Student: A tyrosine on one of the target's strands lies among the antibody's loops. What protein does it belong to?

Tutor: The large ribosomal subunit protein uL18 of Desulforamulus reducens. Every structure and outcome here comes from computation rather than experiment.

Student: Here is the target: MLTKPDRKAIRAKRRRRVRNKILGTAARPRLNVFRSLNNMYAQLIDDETGVTVVAASTLSPELKETFKNGGNVEAAKAVGDLVGKLALEKGIKEVVFDRAGYLYHGRVKALAEAAREAGLDF

And the starting antibody Fv: VH: EVQLLESGGGLVQPGGSLRLSCAASGFIFNYFGESWVRQAPGKGLEWVSTIMEGFEASYDAESVKGRFTISRDNSKNTLYLQMNSLRAEDTAVYYCAKSPTGLGSGSSLALLDPWGQGTLVTVSS VL: QSALTQPRSVSGSPGQSVTISCTGTRSLVDEDNFVSWYQQHPGKAPKVIIYDNSKRPSGVPDRFSGSKSGNTASLTISGLQAEDEADYYCSASEGEKILFGGGTKVTVL

Folding the sequences together gives this model.
Amino acid sequence: MLTKPDRKAIRAKRRRRVRNKILGTAARPRLNVFRSLNNMYAQLIDDETGVTVVAASTLSPELKETFKNGGNVEAAKAVGDLVGKLALEKGIKEVVFDRAGYLYHGRVKALAEAAREAGLDF
Amino acid sequence: EVQLLESGGGLVQPGGSLRLSCAASGFIFNYFGESWVRQAPGKGLEWVSTIMEGFEASYDAESVKGRFTISRDNSKNTLYLQMNSLRAEDTAVYYCAKSPTGLGSGSSLALLDPWGQGTLVTVSS
Amino acid sequence: QSALTQPRSVSGSPGQSVTISCTGTRSLVDEDNFVSWYQQHPGKAPKVIIYDNSKRPSGVPDRFSGSKSGNTASLTISGLQAEDEADYYCSASEGEKILFGGGTKVTVL
Repeated sequence: MLTKPDRKAIRAKRRRRVRNKILGTAARPRLNVFRSLNNMYAQLIDDETGVTVVAASTLSPELKETFKNGGNVEAAKAVGDLVGKLALEKGIKEVVFDRAGYLYHGRVKALAEAAREAGLDF
Repeated sequence: EVQLLESGGGLVQPGGSLRLSCAASGFIFNYFGESWVRQAPGKGLEWVSTIMEGFEASYDAESVKGRFTISRDNSKNTLYLQMNSLRAEDTAVYYCAKSPTGLGSGSSLALLDPWGQGTLVTVSS
Repeated sequence: QSALTQPRSVSGSPGQSVTISCTGTRSLVDEDNFVSWYQQHPGKAPKVIIYDNSKRPSGVPDRFSGSKSGNTASLTISGLQAEDEADYYCSASEGEKILFGGGTKVTVL
């Protein structure tokens, strides 16, 4: 069993912050998404330690040369596929999806579905 | 508790350089982006630069583009701002700040929590 | 030069309500562009009091409320108290850029 910081104090502090609805763990990280005008971002977060365990974006080396503009559905699919594959390489299969207040359509949906197709369970 | 502490401010001549540091402390923080925000004496808040944790991507305000470089050293849990070609209008208190959890956690980059206490940079002849 | 416009000042007597507007050029029309509000007392760092347009962090009194409609966000302080005298800034993003309003000084009479 990994030794973790004071879990009660960490949880209390997290609850007092502006974001505490959906929490990930090392075993089941939070799949977090962010979209901007020209890019798409995904990360897997262990909220108990505050660590991003996997990250992928349209700026990742694997995708940077493929998409001149990462603000589209095809780029979002590629990010979802990449984050899913990187997660599986680290032995992470189960995640908690956090659509982050975005509506579940377009790029957010495309990313999530591609991550699921890559093998993530959520 | 996650805390941010800026350092490296001081008096510098126009055309000079400074490197600001922002040391984070605490067991857990869920940050996606780290930002520098400045406030000239008697003025409002002005965004300077943002780095996206885990993506190795950064974005600068037009007023500092090409002169300032944001960076991060994860092994030291420290954010940096390298400021070159300083001008009098760069005089300000510089704050570091972070998003509490990934940028898409129901918030924009404009949600900054926590903030450091600031470090003063004075650019004067 | 702020892309978000706020009044320079508002004032009210203890117990009254004041409302601070924050109007973008077109940036706040996007429903995914969430507004934050910051309180800053003299000599202190800013502190978030409203996020996601209308949510309060734990520890912020419920007399602070926020809303966003169209291209305008609003912060309302009800039951105004002396400690509410401070500068208030709205903030939002445009792409990867962070926008701040010019700030509003709240004076308690």

I mark heavy and light residues H: and L:, numbered sequentially along each chain, and leave target residues unprefixed. How would you characterise the impact of H:N30→E + L:Y51→F on the bound state?

Tutor: It is predicted to be destabilised. H:N30 only grazes G50, while framework residue L:Y51 rests against V18 and hydrogen-bonds to its backbone. Phenylalanine lacks the hydroxyl for that bond, but this candidate has no reliable pose, so the cause is uncertain.

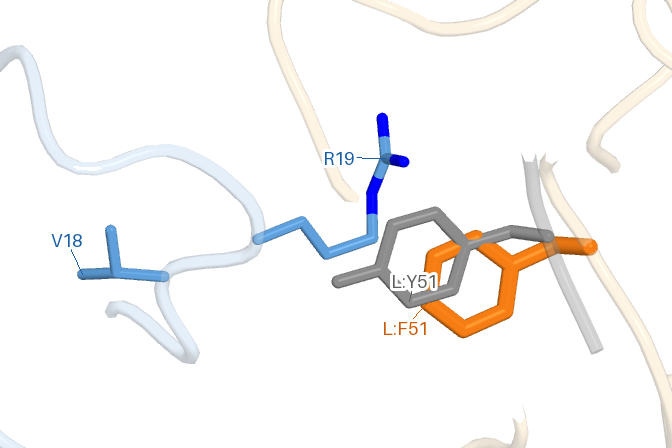
L:Y51→F near V18 and R19, with the old side chain gray, the new one orange and target residues blue. Only one of the repeated predictions is pictured each time, with dashes for its possible hydrogen bonds; some don't hold up in repeat predictions, and the text doesn't count them.

Student: Would H:F55→Y + H:T101→S strengthen the grip on the target?

Tutor: No, the predicted grip weakens. H:F55, in CDR-H2, lies across that tyrosine, Y41, and A42, Q43, A55, A56 and S57. H:T101 merely brushes R30 and D47. An added hydroxyl may fit poorly against those strands, though no dependable pose emerges to show it.

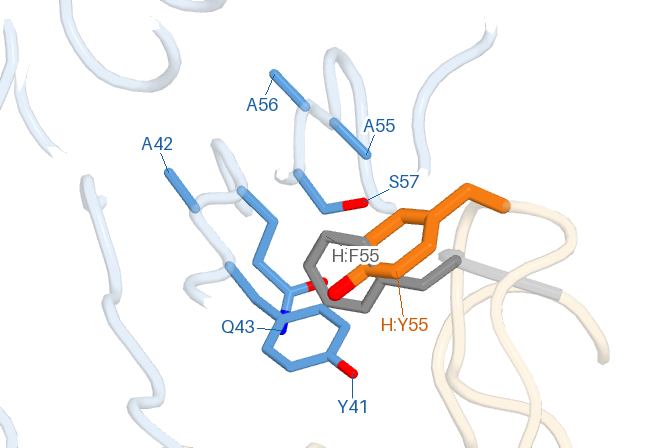
H:F55→Y beside Y41, Q43 and A55 to S57.

Student: True or false: H:G102→I + H:D113→N strengthens binding.

Tutor: False; modelled binding gets weaker, with the pose unresolved. H:G102 skims R30 and I45, and H:D113 skims V18. Isoleucine might crowd or stiffen CDR-H3, but such faint contacts settle nothing.

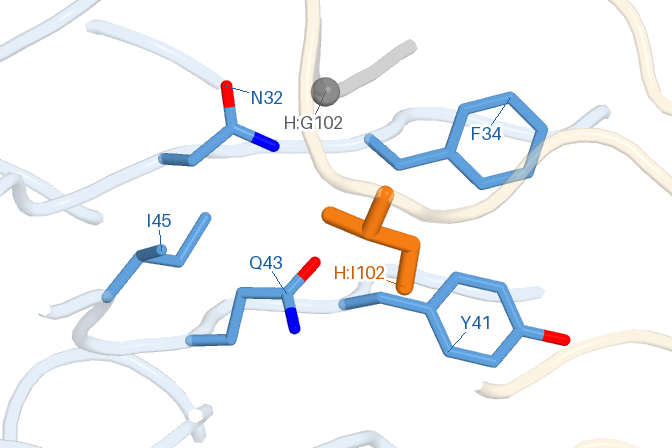
H:G102→I near N32, F34 and I45.

Student: Tell me plainly whether H:F55→Y + L:F34→Y helps or harms.

Tutor: Harms, by prediction, again without a trustworthy pose. L:F34 hardly reaches G101, whereas H:F55 is deeply engaged. A second setback with tyrosine there casts suspicion on it, although neither candidate tests it alone.

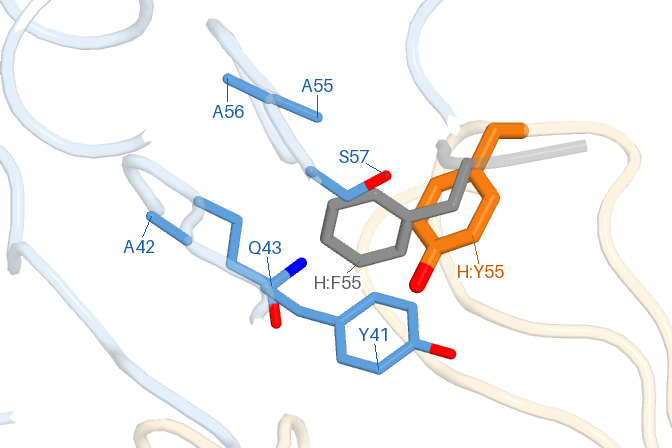
H:F55→Y, laid onto the baseline pose, beside Y41, Q43 and S57.

Student: What does H:N30→A + H:S105→A do to the bound state?

Tutor: The model has it destabilised and cannot place the antibody firmly. H:N30 has little contact to lose. H:S105, in CDR-H3, meets R19 and hydrogen-bonds to R30, so removing its hydroxyl is a plausible cost. The starting design remains the baseline.

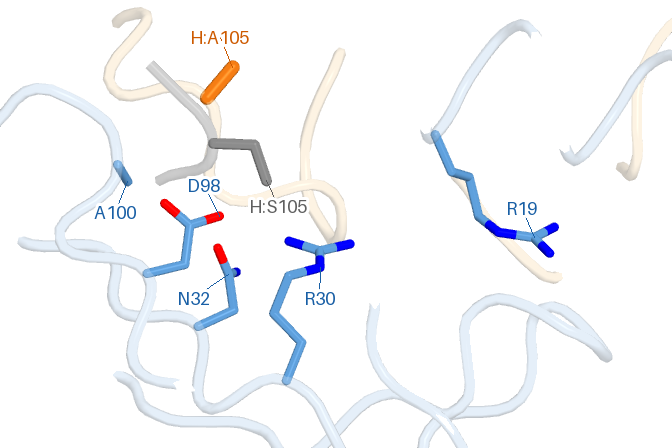
H:S105→A near R19, R30 and D98.

Student: Would H:F29→E + H:A57→M tighten the grip?

Tutor: Yes, the predicted gain is large. H:A57 scarcely reaches L59, but the longer, nonpolar methionine settles against both L59 and Y41. Position H:29 stays peripheral, its glutamate just brushing K21 and G50. The pose shifts: H:F32 leaves Q43, while H:N30 gains I45, G50 and a hydrogen bond to T52. Either replacement could drive this, and both enter the baseline.

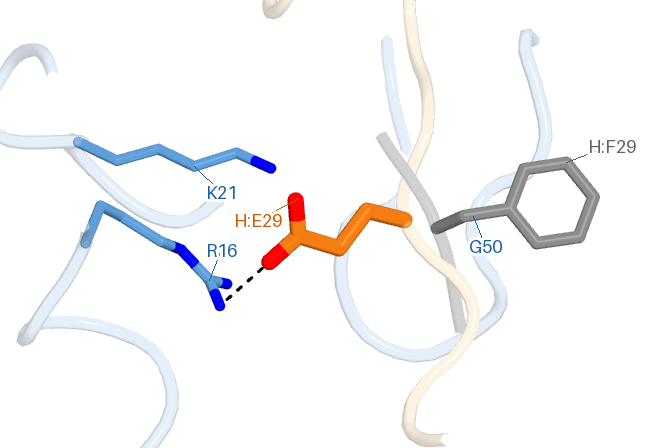
H:F29→E near R16, K21 and G50.

Student: True or false: H:G54→N + H:L103→P improves binding.

Tutor: True, computed binding improves. Glycine hardly touches T52, whereas asparagine leans on it and forms a hydrogen bond. H:L103, by now against K21 and I22, gives way to a proline that meets N20, I22, L23 and R30, with a backbone hydrogen bond to N20. Proline may steady CDR-H3, where H:S107 gains a backbone bond to A100. H:G102 loses its bond to N32 and some V18 contacts go, but the pair is carried forward.

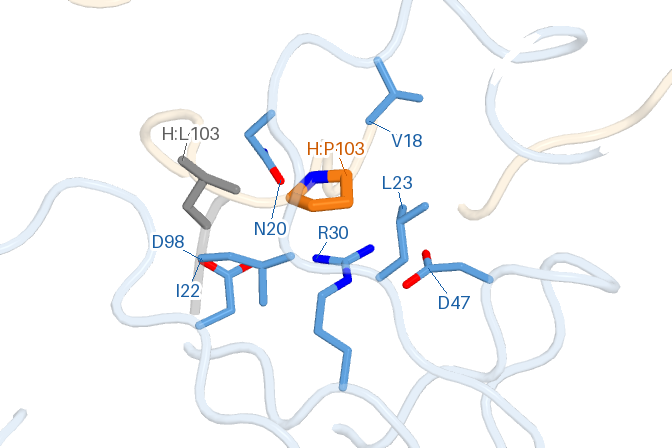
H:L103→P among N20, I22, L23 and R30.

Student: Does H:I28→T + L:D32→E help or harm?

Tutor: It is expected to harm. Either residue at H:28 only skirts T49 and G50. The longer glutamate in CDR-L1 keeps the salt bridge to R35 but loses Y102. Elsewhere, H:M57 leaves L59, L:F34 leaves G101, and the H:S107 bond to A100 breaks. That wider loosening may be the cost.

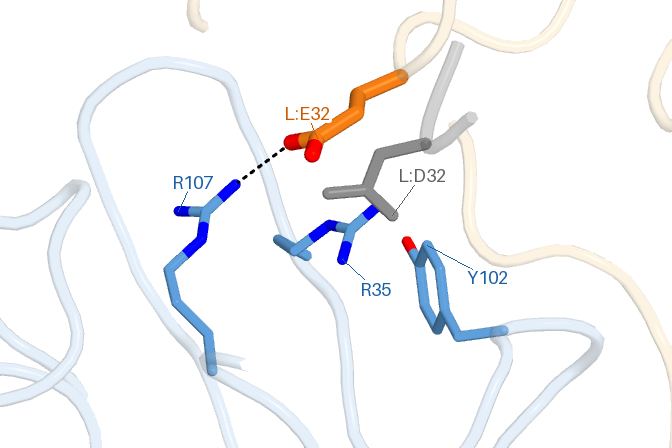
L:D32→E near R35, Y102 and R107.

Student: How does H:N54→D + L:D30→L affect the bound state?

Tutor: It is destabilised in the prediction. Aspartate keeps the T52 hydrogen bond and adds one to Q43. Leucine gives up a faint touch on R35, neighbouring L:D32 loses its salt bridge there, and H:T101 loses its bond to R30. A local gain apparently fails to offset disturbance elsewhere.

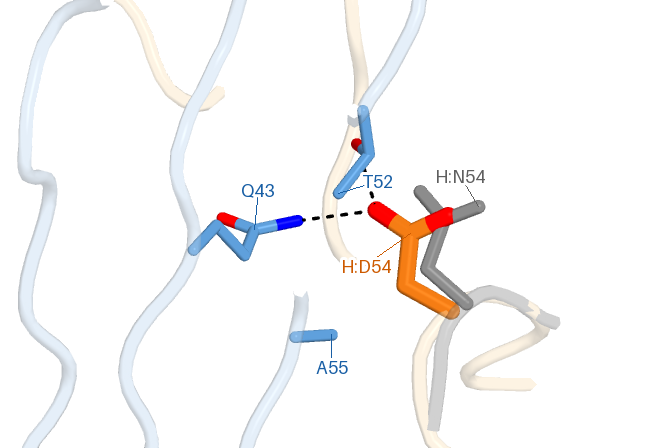
H:N54→D beside Q43, T52 and A55.

Student: Would L:E31→Y + L:D32→T strengthen the grip?

Tutor: No, predicted binding stays roughly where it was. L:E31 hydrogen-bonds to H105 of the target, and L:D32 engages R35 and Y102. Neither replacement keeps steady contact, and H:G104 loses its bond to D98. These CDR-L1 contacts therefore look dispensable, and losing the salt bridge is unlikely to explain the previous result alone. The baseline stands.

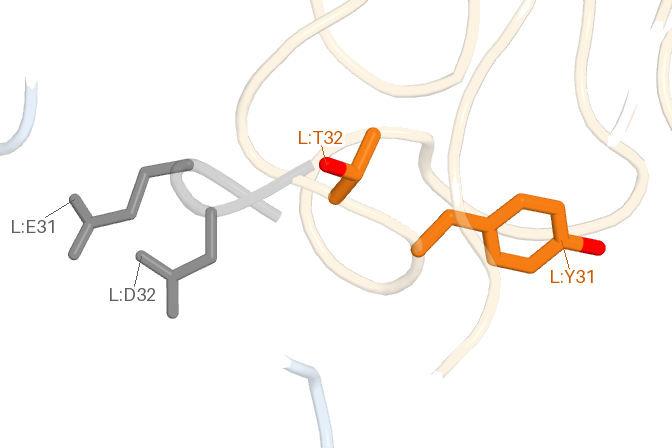
L:E31→Y and L:D32→T, with the old binder laid onto the new pose and no target residue close enough to draw.

Student: True or false: H:E29→F + H:M52→F strengthens binding.

Tutor: False; modelled binding gets far weaker, with no credible pose. H:E29 only grazes V18 and G50, while H:M52 nestles against F34 and Y41. A rigid ring may not fit where flexible methionine does. Yet restoring H:F29 also undoes part of the earlier large gain, so either could be responsible.

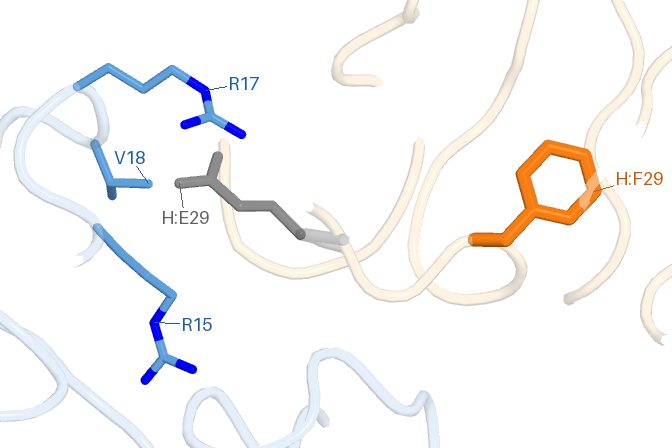
H:E29→F, laid onto the baseline pose, near R15, R17 and V18.

Student: Plainly, does H:D113→E + L:P57→G help or harm?

Tutor: Neither, really, according to the model. In this pose, neither position holds steady contact with the target before or after, which probably explains the indifference. Neither replacement is kept.

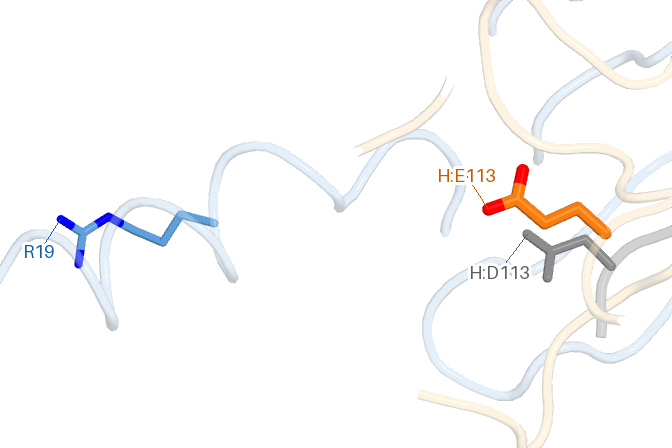
H:D113→E near R19.

Student: How would you characterise the impact of H:F55→M + H:S105→Y?

Tutor: The bound state is predicted to be strongly destabilised, and the pose is uncertain. Methionine removes the flat ring covering the strands around Y41 and A55. H:S105 now just brushes N20, A100 and G101, where tyrosine may be too bulky. Both are plausible causes.

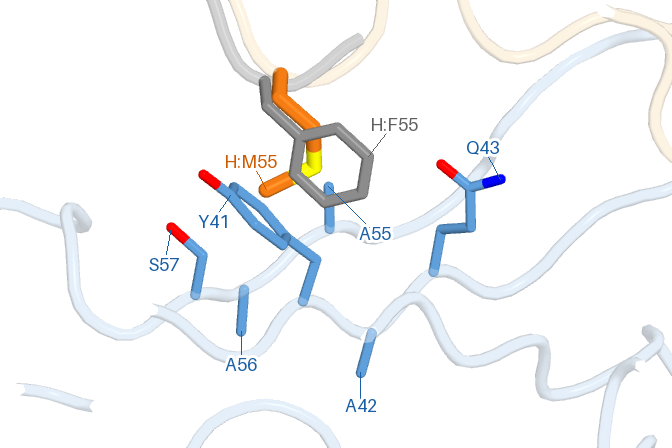
H:F55→M beside Y41, Q43 and A55 to S57.

Student: Would H:N30→A + H:Y31→V + H:L109→F strengthen the grip?

Tutor: Yes, the predicted grip strengthens, and all are kept. In CDR-H1, alanine retains contact with I45 and G50 while surrendering asparagine's hydrogen bonds to G50 and T52. H:Y31 has no steady contact, but valine's backbone bonds to Q43. H:F109 meets F34 as leucine does, now ring against ring. As the pose shifts, H:G102 regains N32, L:P57 reaches R17, and H:P103 trades I22 and R30 for D98. Smaller side chains may let CDR-H1 sit closer, though no replacement is isolated. H:N30→A also features in an earlier setback, so its context seems to matter.

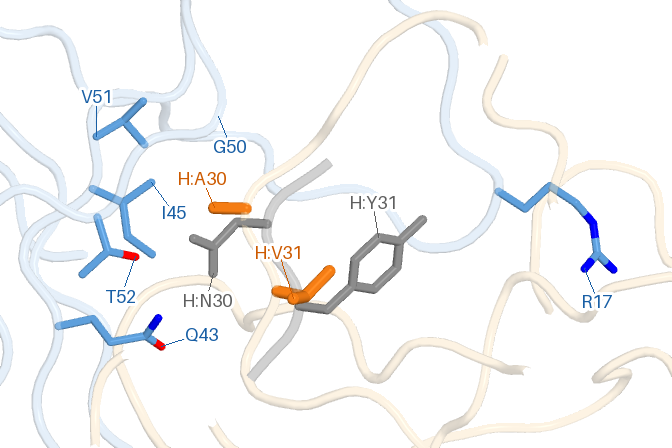
H:N30→A and H:Y31→V near Q43, I45, G50 and T52.

Student: Which design comes out best?

Tutor: That one, with a confidently modelled interface and predicted binding far better than at the start: VH: EVQLLESGGGLVQPGGSLRLSCAASGFIEAVFGESWVRQAPGKGLEWVSTIMENFEMSYDAESVKGRFTISRDNSKNTLYLQMNSLRAEDTAVYYCAKSPTGPGSGSSFALLDPWGQGTLVTVSS VL: QSALTQPRSVSGSPGQSVTISCTGTRSLVDEDNFVSWYQQHPGKAPKVIIYDNSKRPSGVPDRFSGSKSGNTASLTISGLQAEDEADYYCSASEGEKILFGGGTKVTVL

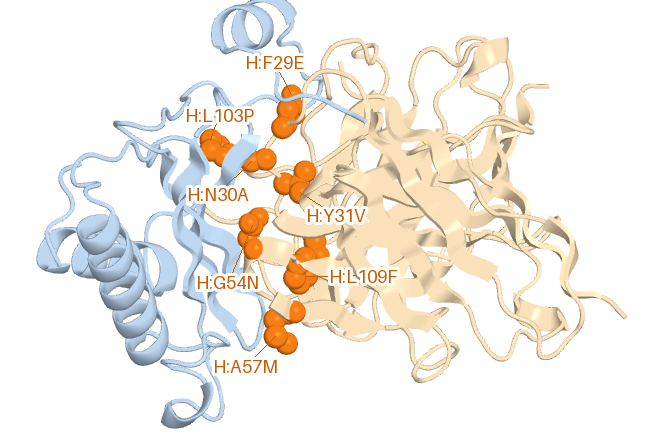
The final complex, with the target pale blue, the binder pale orange and side chains that differ from the start as orange spheres.

Student: So what does this target want from a binder?

Tutor: The predictions favor nonpolar cover for F34, Y41 and nearby L59: phenylalanine at H:32, H:55 and H:109, and methionine at H:52 and H:57. Around that, they favor neutral asparagine at H:54 for T52, small residues at H:30 and H:31 near I45 and Q43, and a compact H:T101, H:G102, H:P103 stretch against R30, N32 and D98. Glutamate at H:29 accompanies the largest gain despite little contact.

At the edges, L:E96 hydrogen-bonds to S36, N39 and Y41, L:Y51 and L:P57 cover V18, and H:D113 ends up paired with R17. The salt bridge to R35 appears optional.

The predictions argue against replacing H:F55 or H:S105, adding bulk at H:52 or H:102, and restoring H:F29, although each warning comes from paired replacements with uncertain poses.